Minibinder variants against the arginine repressor (Terrabacteria group)

Target sequence: MAGRSAGRTPPRDAGRSDREHRIREIIARHPVGTQEELAATLRRQGLAVTQATVSRDIKRLGLVKAPSGDGRPRYVLPERPSPVDVLRRLRLAIDEYVLSIDAGEDLVVIHTLTGCANAVAEAVDAMAWEDVVGTVAGDNTILVVPRRRAARARVLGRLRALIEGGLGDHRR

Starting binder sequence: SKGLEIAFRLFKKVIALLEESNSPANIQKARDLLAEVRRDHPEVPEADLSASVVLIDALDAAQ

Modelled complex:
């Protein structure tokens, strides 16, 4: 019977959290270039998985294919900077490029030196604050979109605190 | 509001500590400051503290 796999009782599935942990371990140690290779490796470790399950896991974890030394792409986790590094980049961008931070009725508005708005907007986006939906940058102006009215006050105050918490405010 | 003002003072102190160093000692000092605010100002909504909490928790997890 050359059928689909639907007619058999599979081995007991592992929980999603355990499976995701094992996927991270596998791709850190070995070049895995296809979903089937990943599924086969998970099965060798005793996890009952289908290719469809692995496909959803890949999307959920945000895995991407990157070049490897043998010329075949392999799955990797994108590297993420530490929260402190993200914060330092934002404080430096504010210190170097930002002229003012204000708010309108619905938006926070950042004015920058000409040509610097994109760098500052990227640094704000990298903070990944839940209170911020996103940013729009022109040449010297950024619109920061708060998630809701109360979020606007928090976003404005946090950005202003980064200016005021600069190197001189709490030192001699 | 007064709650927001308290939250922003905490945020500035946490930033200063963590930029000084992300050592276990400074992470603990930041957590102690958060605990102090929660104890002394229970009227401050957790949403106002969230930027500080997320930052401290992310660094604890990285240790």
């Amino acid at each position: 019977m050359a059928g689909r796999s639907a007619g058999r009782t599979p081995p007991r599935d592992a929980g999603r959290s355990d499976r995701e942990h094992r996927i991270r371990e596998i791709i850190a140690r070995h070049p895995v270039g296809t979903q089937e290779e990943l599924a086969a490796t998970l099965r060798r470790q005793g996890l009952a998985v289908t290719q469809a399950t692995v496909s959803r896991d890949i999307k959920r974890l945000g895995l991407v294919k990157a070049p490897s030394g043998d010329g075949r792409p392999r799955y990797v986790l994108p590297e993420r900077p530490s929260p402190v590094d993200v914060l330092r980049r934002l404080r430096l961008a504010i210190d170097e490029y930002v002229l003012s931070i204000d708010a309108g009725e619905d938006l926070v508005v950042i004015h920058t030196l000409t040509g610097c708005a994109n760098a500052v907007a990227e640094a704000v986006d990298a903070m990944a604050w839940e209170d911020v939906v996103g940013t729009v940058a022109g040449d010297n102006t950024i619109l920061v979109v708060p998630r809701r009215r109360a979020a606007r006050a928090r976003v404005l105050g946090r950005l202003r605190a980064l200016i005021e918490g600069g190197l001189g405010d709490h030192r001699r | 509001s007064k709650g927001l003002e308290i939250a922003f003072r905490l945020f500035k102190k946490v930033i200063a500590l963590l930029e000084e160093s992300n050592s276990p000692a400074n992470i603990q000092k930041a957590r102690d400051l958060l605990a102090e605010v929660r104890r002394d100002h229970p009227e401050v909504p957790e949403a106002d503290l969230s930027a500080s909490v997320v930052l401290i928790d992310a660094l604890d997890a990285a240790q």

Structures and binding effects alike were predicted by a computer model, not measured.

1. The swap p.Ala62Tyr replaced an alanine in the binder's helix 3 that had no steady contact with the target. The variant scored far above the starting design and became the template, the design on which further swaps were made. Tyr62 lay along the target's Arg80, Pro81, Ser82 and Pro83 and hydrogen-bonded to the Arg80 backbone. Its ring probably covered a proline-rich surface that a methyl group could not reach.

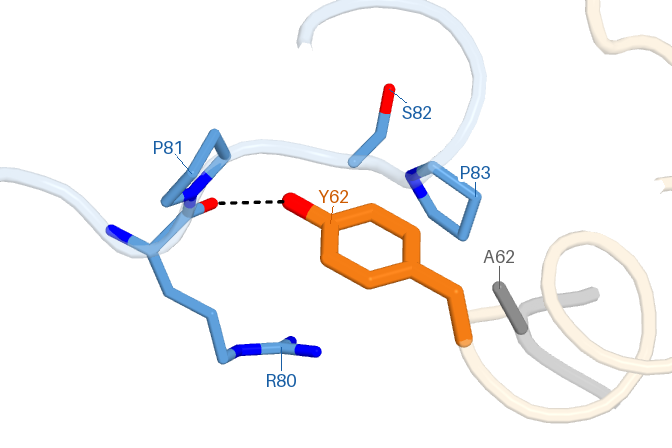
Close-up of p.Ala62Tyr, with the old side chain in gray, the new one in orange and target residues Arg80 to Pro83 in blue. Dashes in these pictures mark polar contacts in a single prediction; the discussion ignores those that don't recur across predictions.

2. In helix 1, p.Glu19Leu removed a glutamate that formed a salt bridge with the target's Arg91. This was computed to be unfavorable, and the template stayed as it was. Leu19 rested against target residues Leu87, Arg88 and Arg91, with a backbone hydrogen bond to Arg88, while the binder's Tyr62 lost touch with the target's Pro81. In this setting, the added packing apparently did not repay the lost charge pair.

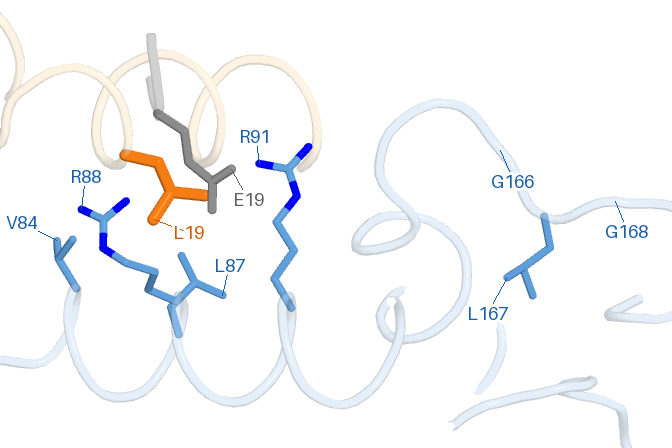
The swap p.Glu19Leu with target residues Val84, Leu87, Arg88 and Arg91.

3. With p.Tyr62Arg, arginine replaced the ring that covered the target's Arg80 to Pro83. The variant scored far below the template. The model could not place it reliably on the target, so its contacts were unknown. A flexible, charged chain is probably a poor substitute for a flat ring against prolines, and the target's Arg80 may have repelled it.

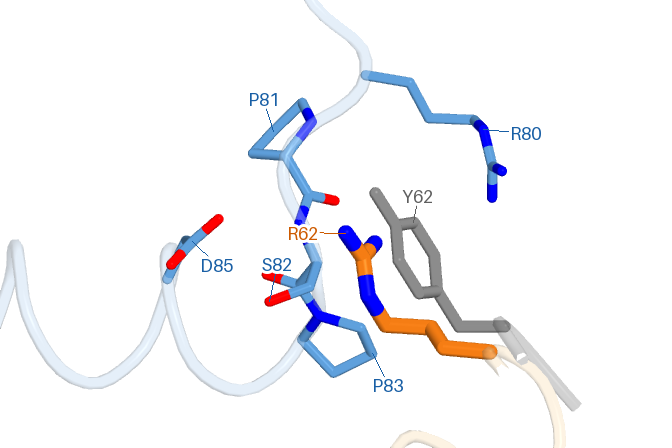
The p.Tyr62Arg variant overlaid on the template's pose, with target residues Arg80 to Pro83 and Asp85.

4. The swap p.Ala16Asn put an amide at a helix 1 position with no lasting target contact. The result was about level with the template, and the swap was not kept. Asn16 only grazed the target's Arg91, against which the binder's Glu19 now also packed. Such a glancing polar contact probably offered little over contact with water.

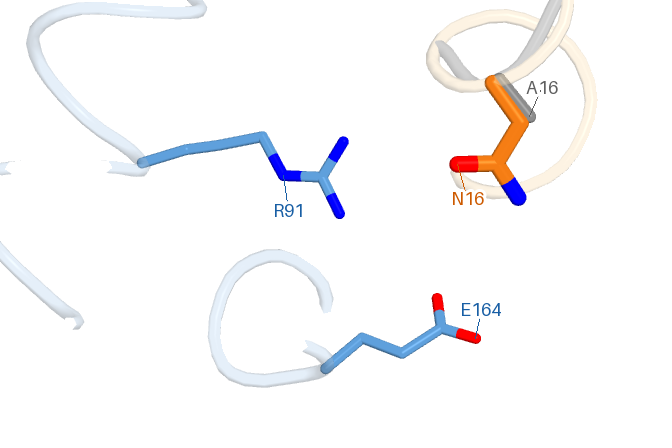
The swap p.Ala16Asn near the target's Arg91 and Glu164, with the old binder overlaid on the new pose.

5. At the same non-contacting alanine, p.Ala16Arg introduced a long, positively charged side chain. It was computed to be roughly neutral, and the template was unchanged. Arg16 found no steady partner on the target either, which suggests that it stayed in solvent.

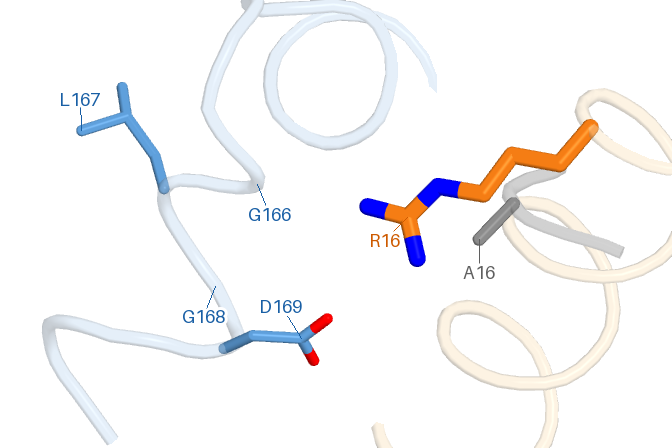
The swap p.Ala16Arg with target residues Gly166 to Asp169.

6. The variant p.Phe11Leu + p.Lys12Arg + p.Asp48Asn + p.Leu55Tyr altered helices 1 and 3. The binder's Phe11, Lys12 and Leu55 had touched the target's Arg158, Ala161 and Pro83, respectively, and its Asp48 had formed a salt bridge with the target's Arg154. The combination scored far below the template and was dropped. No trustworthy complex was predicted. Loss of the charge at 48 or crowding at 55 could have contributed, but the effects could not be separated.

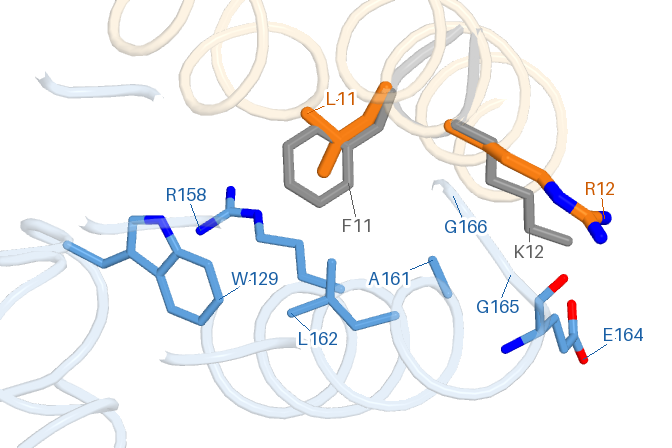
The swaps p.Phe11Leu + p.Lys12Arg overlaid on the template's pose, with target residues Trp129, Arg158, Ala161 and Leu162.

7. In p.Ile15Asn + p.Glu19Trp + p.Leu59Met + p.Tyr62Glu, the replaced residues had contacted, in order, the target's Leu87, Arg91, Val84 and the stretch from Arg80 to Pro83. The set was computed to be strongly unfavorable and was not kept. Its binding mode was left uncertain. Making two packing residues polar while removing a salt bridge plausibly cost too much, though no single swap could be blamed.

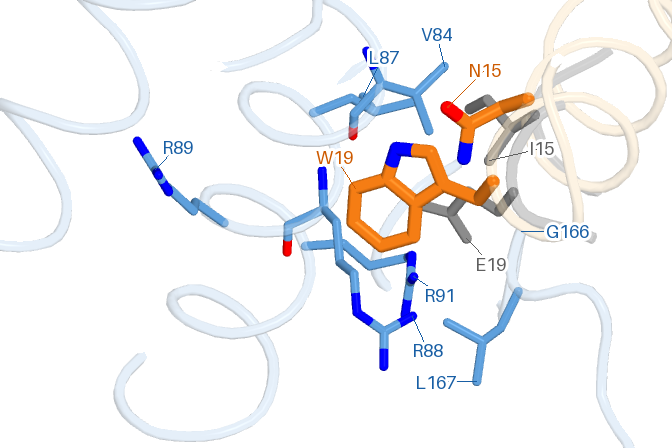
The swaps p.Ile15Asn + p.Glu19Trp superposed on the template's pose, with target residues Val84, Leu87, Arg88 and Arg91.

8. Next came p.Phe11Trp + p.Lys12Leu + p.Ala16Asn + p.Ala51Gly. The binder's Phe11 and Ala51 had leaned on the target's Arg158 and its Lys12 on the target's Ala161, while position 16 had no steady partner. Scoring far below the template, the variant was set aside. It had no dependable placement on the target. Since Asn16 alone had been neutral, the bulkier ring, the lost lysine or a glycine-loosened helix were likelier causes, singly or together.

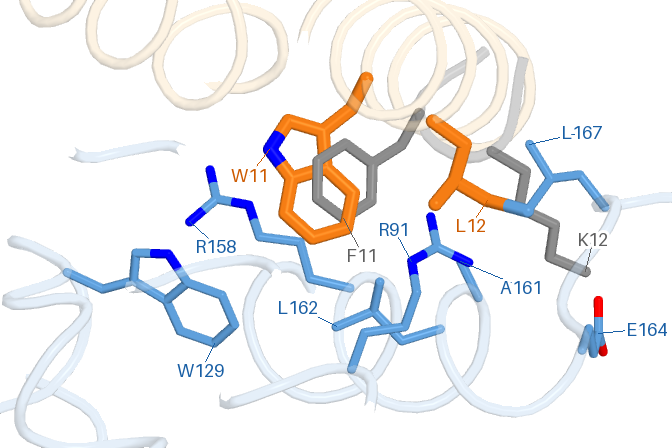
The swaps p.Phe11Trp + p.Lys12Leu with target residues Trp129, Arg158, Ala161 and Leu162.

9. The single swap p.Ile15Ala shortened the helix 1 side chain that sat against the target's Leu87. It was computed to be highly unfavorable, so the template kept isoleucine. The model no longer settled on a convincing complex. This template seems to have depended on Ile15 for hydrophobic contact around the target's Leu87.

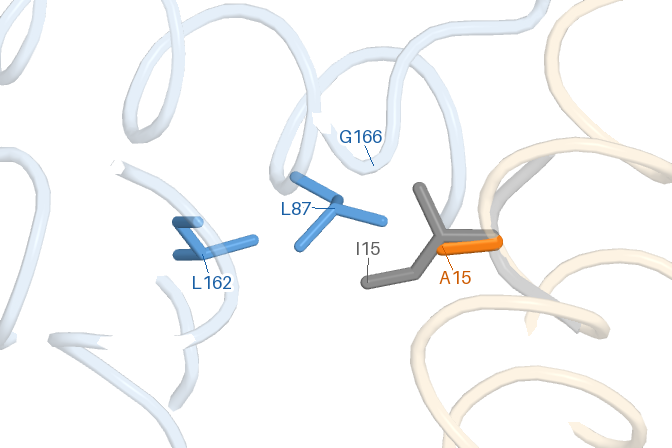
The p.Ile15Ala variant overlaid on the template's pose, with target residues Leu87, Leu162 and Gly166.

10. In helix 3, p.Val54Glu replaced a valine that made no consistent target contact. This variant scored above the template and took its place. Glu54 brushed the target's loop residues Ala128, Trp129 and Glu130, and the binder's Ala47 gained a backbone hydrogen bond to the target's Arg154. A longer polar side chain may suit the loop's exposed backbone, although such light contacts explained the gain only in part.

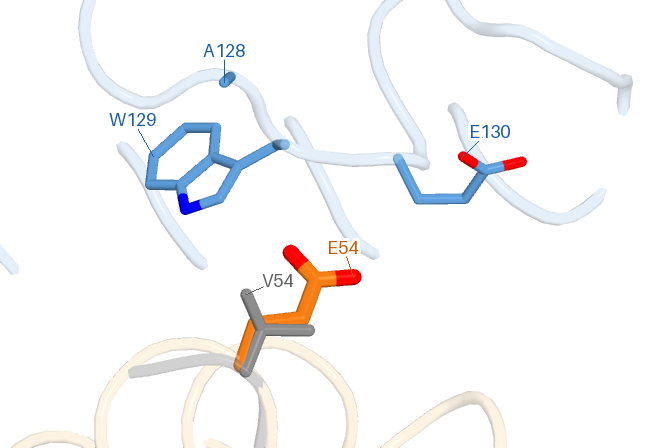
The swap p.Val54Glu beside the target's Ala128, Trp129 and Glu130, with the old binder overlaid on the new pose.

11. The swap p.Leu59Phe enlarged a helix 3 residue that rested on the target's Val84. It scored below the template and was not adopted. Phe59 reached both Pro83 and Val84 of the target, but the binder's Leu55 lost its contact with that proline, and its Tyr62 lost the hydrogen bond to the target's Arg80 and the contact with Pro81. The ring probably made room for itself at its neighbors' expense.

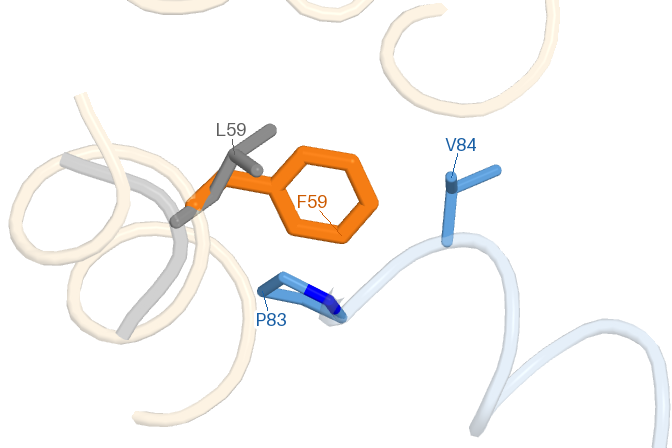
The swap p.Leu59Phe with target residues Pro83 and Val84.

12. The variant p.Ile15Ala + p.Ala16Asn + p.Glu19Leu + p.Ala51Gly changed three nearby helix 1 positions and one in helix 3. The binder's Ile15, Glu19 and Ala51 had engaged the target's Leu87, Arg91 and Arg158, respectively, while its Ala16 had been free. The combination was computed to be favorable and became the template. Ala15 still touched the target's Leu87, as Leu19 and Leu55 of the binder now did too. Leu19 also lay against the target's Arg88 and Arg91, Asn16 hydrogen-bonded to that Arg91, and Gly51 hardly reached the target's Arg158.

Alone on an earlier template, Ala15 had been highly unfavorable, Leu19 unfavorable and Asn16 neutral. Possibly Leu19 supplied the hydrophobic bulk lost at 15 while Asn16 took over the polar role of Glu19. Contributions from Gly51, or from the Glu54 now present, could not be excluded.

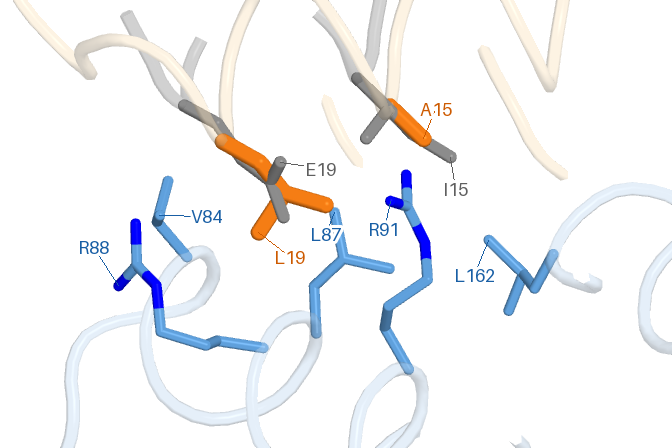
The swaps p.Ile15Ala + p.Glu19Leu with target residues Val84, Leu87, Arg88, Arg91 and Leu162.

13. With p.Phe11Tyr, a hydroxyl was added to the helix 1 ring lying against the target's Arg158 and Leu162. The variant scored on a par with the template, which retained phenylalanine. Tyr11 kept both contacts, suggesting that the ring did the work and the hydroxyl was simply tolerated.

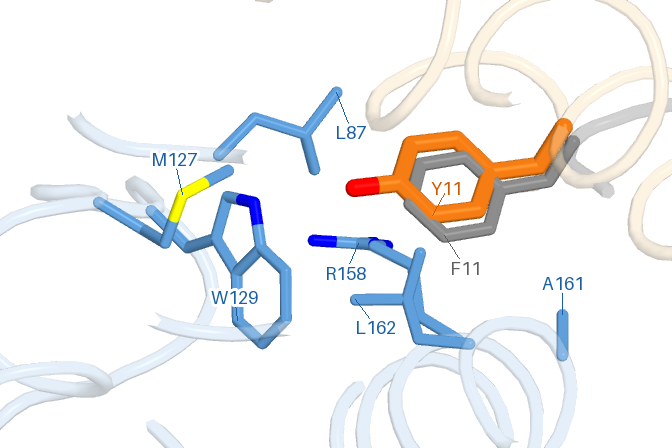
The swap p.Phe11Tyr with target residues Trp129, Arg158, Ala161 and Leu162.

14. The swaps p.Lys12Met + p.Ala15Trp + p.Ser50Gln + p.Glu54Asn were made together. Lys12 had skimmed the target's Ala161 and Ile163, Ala15 had touched its Leu87, and Ser50 and Glu54 had hydrogen-bonded to its Arg158 and Glu130 backbone, respectively. The outcome was computed to be strongly unfavorable, and the template stood. No reliable arrangement of the two chains emerged. Tryptophan may have overfilled the space at 15, and both hydrogen bonds were at risk, but the cause was not isolated.

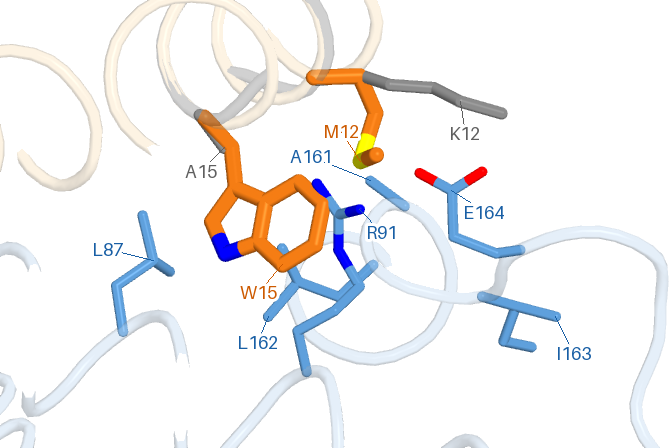
The swaps p.Lys12Met + p.Ala15Trp overlaid on the template's pose, with target residues Leu87, Arg91, Ala161 and Ile163.

15. The swap p.Glu54His replaced the glutamate that hydrogen-bonded to the backbone of the target's Glu130. Histidine scored below the template and was not kept. His54 bonded instead to the backbone of the target's Met127 and leaned on its Trp129. These contacts did not by themselves explain the drop, though a carboxylate may be the better partner for this loop's backbone.

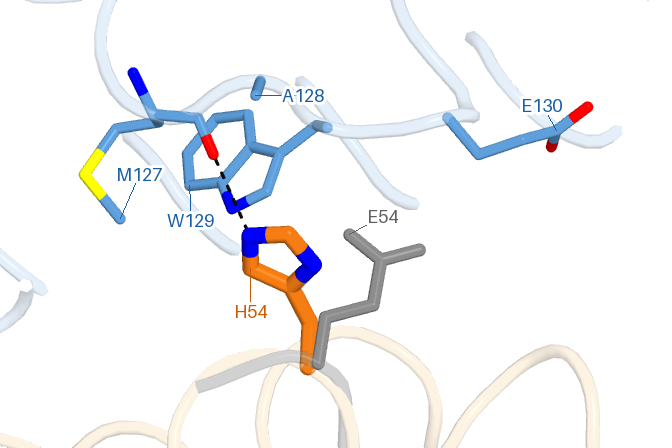
The swap p.Glu54His with target residues Met127 to Glu130.

16. In p.Phe8Asp + p.Lys12Leu + p.Asn22Thr + p.Leu59Val, the old Phe8 had covered the target's Arg154 and Gly157, and Lys12 had lightly touched its Ala161 and Ile163. The binder's loop residue Asn22 and its Leu59 had both met the target's Val84, with Leu59 also reaching Pro83. The net effect was computed to be about neutral, leaving the template in place. Asp8 kept only the Gly157 contact, Leu12 packed against the target's Ala161 and Gly165, and Thr22 and Val59 stayed on Val84. The binder's Leu4 and Asp48 picked up packing on the target's Arg154, so gains may have offset losses.

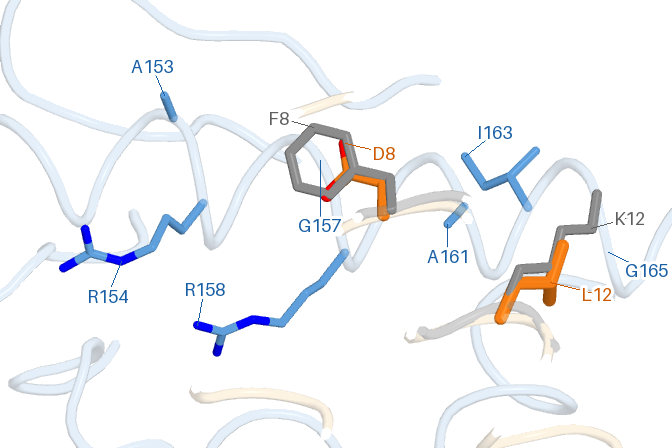
The swaps p.Phe8Asp + p.Lys12Leu with target residues Arg154, Gly157, Ala161 and Gly165.

17. The variant p.Leu19Trp + p.Asn22Leu + p.Ala58Tyr + p.Tyr62Leu altered residues facing one stretch of the target. Leu19 had contacted the target's Leu87, Arg88 and Arg91, Asn22 its Val84, Ala58 its Pro83, and Tyr62 its Ser82 and Pro83. It scored far below the template and was discarded. The model could not say with confidence where it sat. Three enlarged side chains may have crowded the interface just as the ring at 62 was removed.

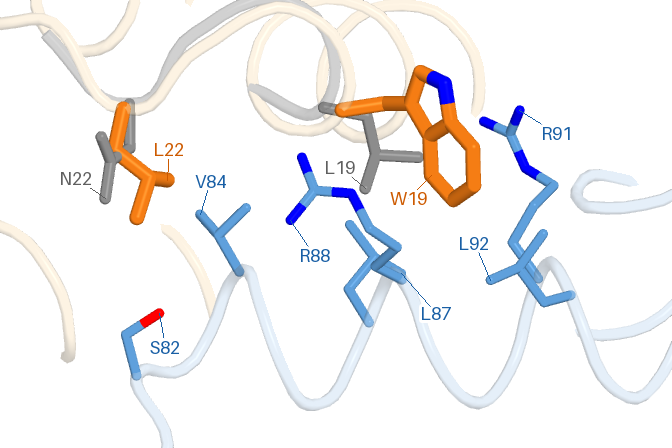
The swaps p.Leu19Trp + p.Asn22Leu superposed on the template's pose, with target residues Val84, Leu87, Arg88 and Arg91.

18. With p.Tyr62Ser, a small polar residue replaced the ring resting on the target's Ser82 and Pro83. The swap was computed to be unfavorable, and tyrosine stayed. Ser62 made only faint contact with that proline. A hydroxyl without the ring apparently could not cover this surface, in line with alanine and arginine also scoring below tyrosine here.

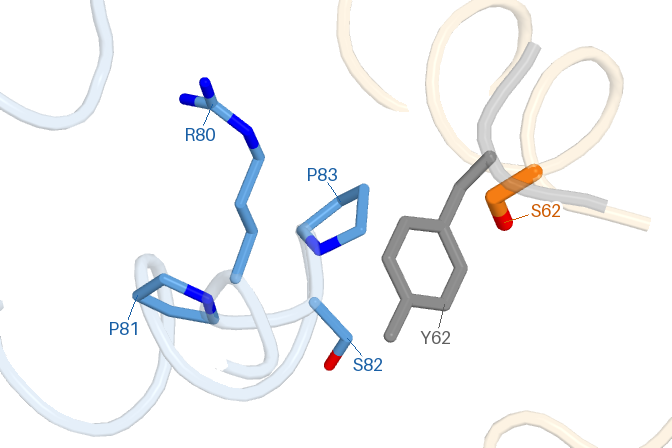
The swap p.Tyr62Ser with target residues Arg80 to Pro83.

19. In helix 3, p.Leu55Trp enlarged a leucine that sat against the target's Leu87. The variant scored far below the template and was not carried forward. Trp55 kept that contact, but the binder's Leu19 lost its backbone hydrogen bond to the target's Arg88, and its Leu59 came away from the target's Val84. The bulky indole probably wedged the neighboring surfaces apart.

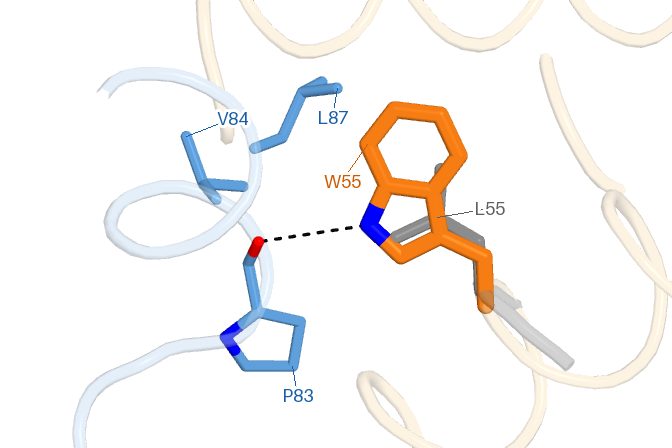
The swap p.Leu55Trp with target residues Pro83, Val84 and Leu87.

The best design overall was variant 12, which scored far above the start and had a confidently predicted interface. Relative to the start, it carried p.Ile15Ala + p.Ala16Asn + p.Glu19Leu + p.Ala51Gly + p.Val54Glu + p.Ala62Tyr.

Final binder sequence: SKGLEIAFRLFKKVANLLLESNSPANIQKARDLLAEVRRDHPEVPEADLSGSVELIDALDAYQ

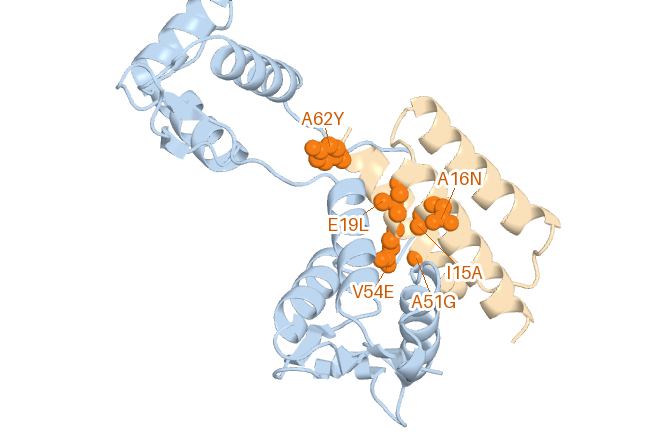
The whole final complex, with the target in pale blue, the binder in pale orange and the side chains that differ from the start as orange spheres.

The predictions favored a binder that closely covered the target from Ser82 to Arg91. The clearest preference was for tyrosine at binder position 62, against the target's Ser82 and Pro83. Beside it, the binder's aliphatic Leu19, Leu55, Ala58 and Leu59 covered the patch formed by the target's Pro83, Val84 and Leu87. The binder's Ala15 and Leu19 were favored only as part of a set with Asn16 and Gly51, so these are best transferred together.

On the target's other contacted helix, the modelled interface used a ring at binder position 11, either phenylalanine or tyrosine, against Arg158 and Leu162. The binder's Asp48 and Ser50 gave the target's Arg154 and Arg158 polar partners, though neither was tested alone. Glutamate at binder position 54 was preferred to valine or histidine beside the target's Glu130 loop. Binder positions 8, 12 and 22 tolerated a joint change that included valine at 59.

The predictions disfavored large aromatics at binder positions 55 and 59, loss of the ring at 62, and trimming position 15 or removing the salt bridge at 19 without accompanying changes. Added bulk scored best where it reached uncovered target surface, and poorly where a leucine already fitted.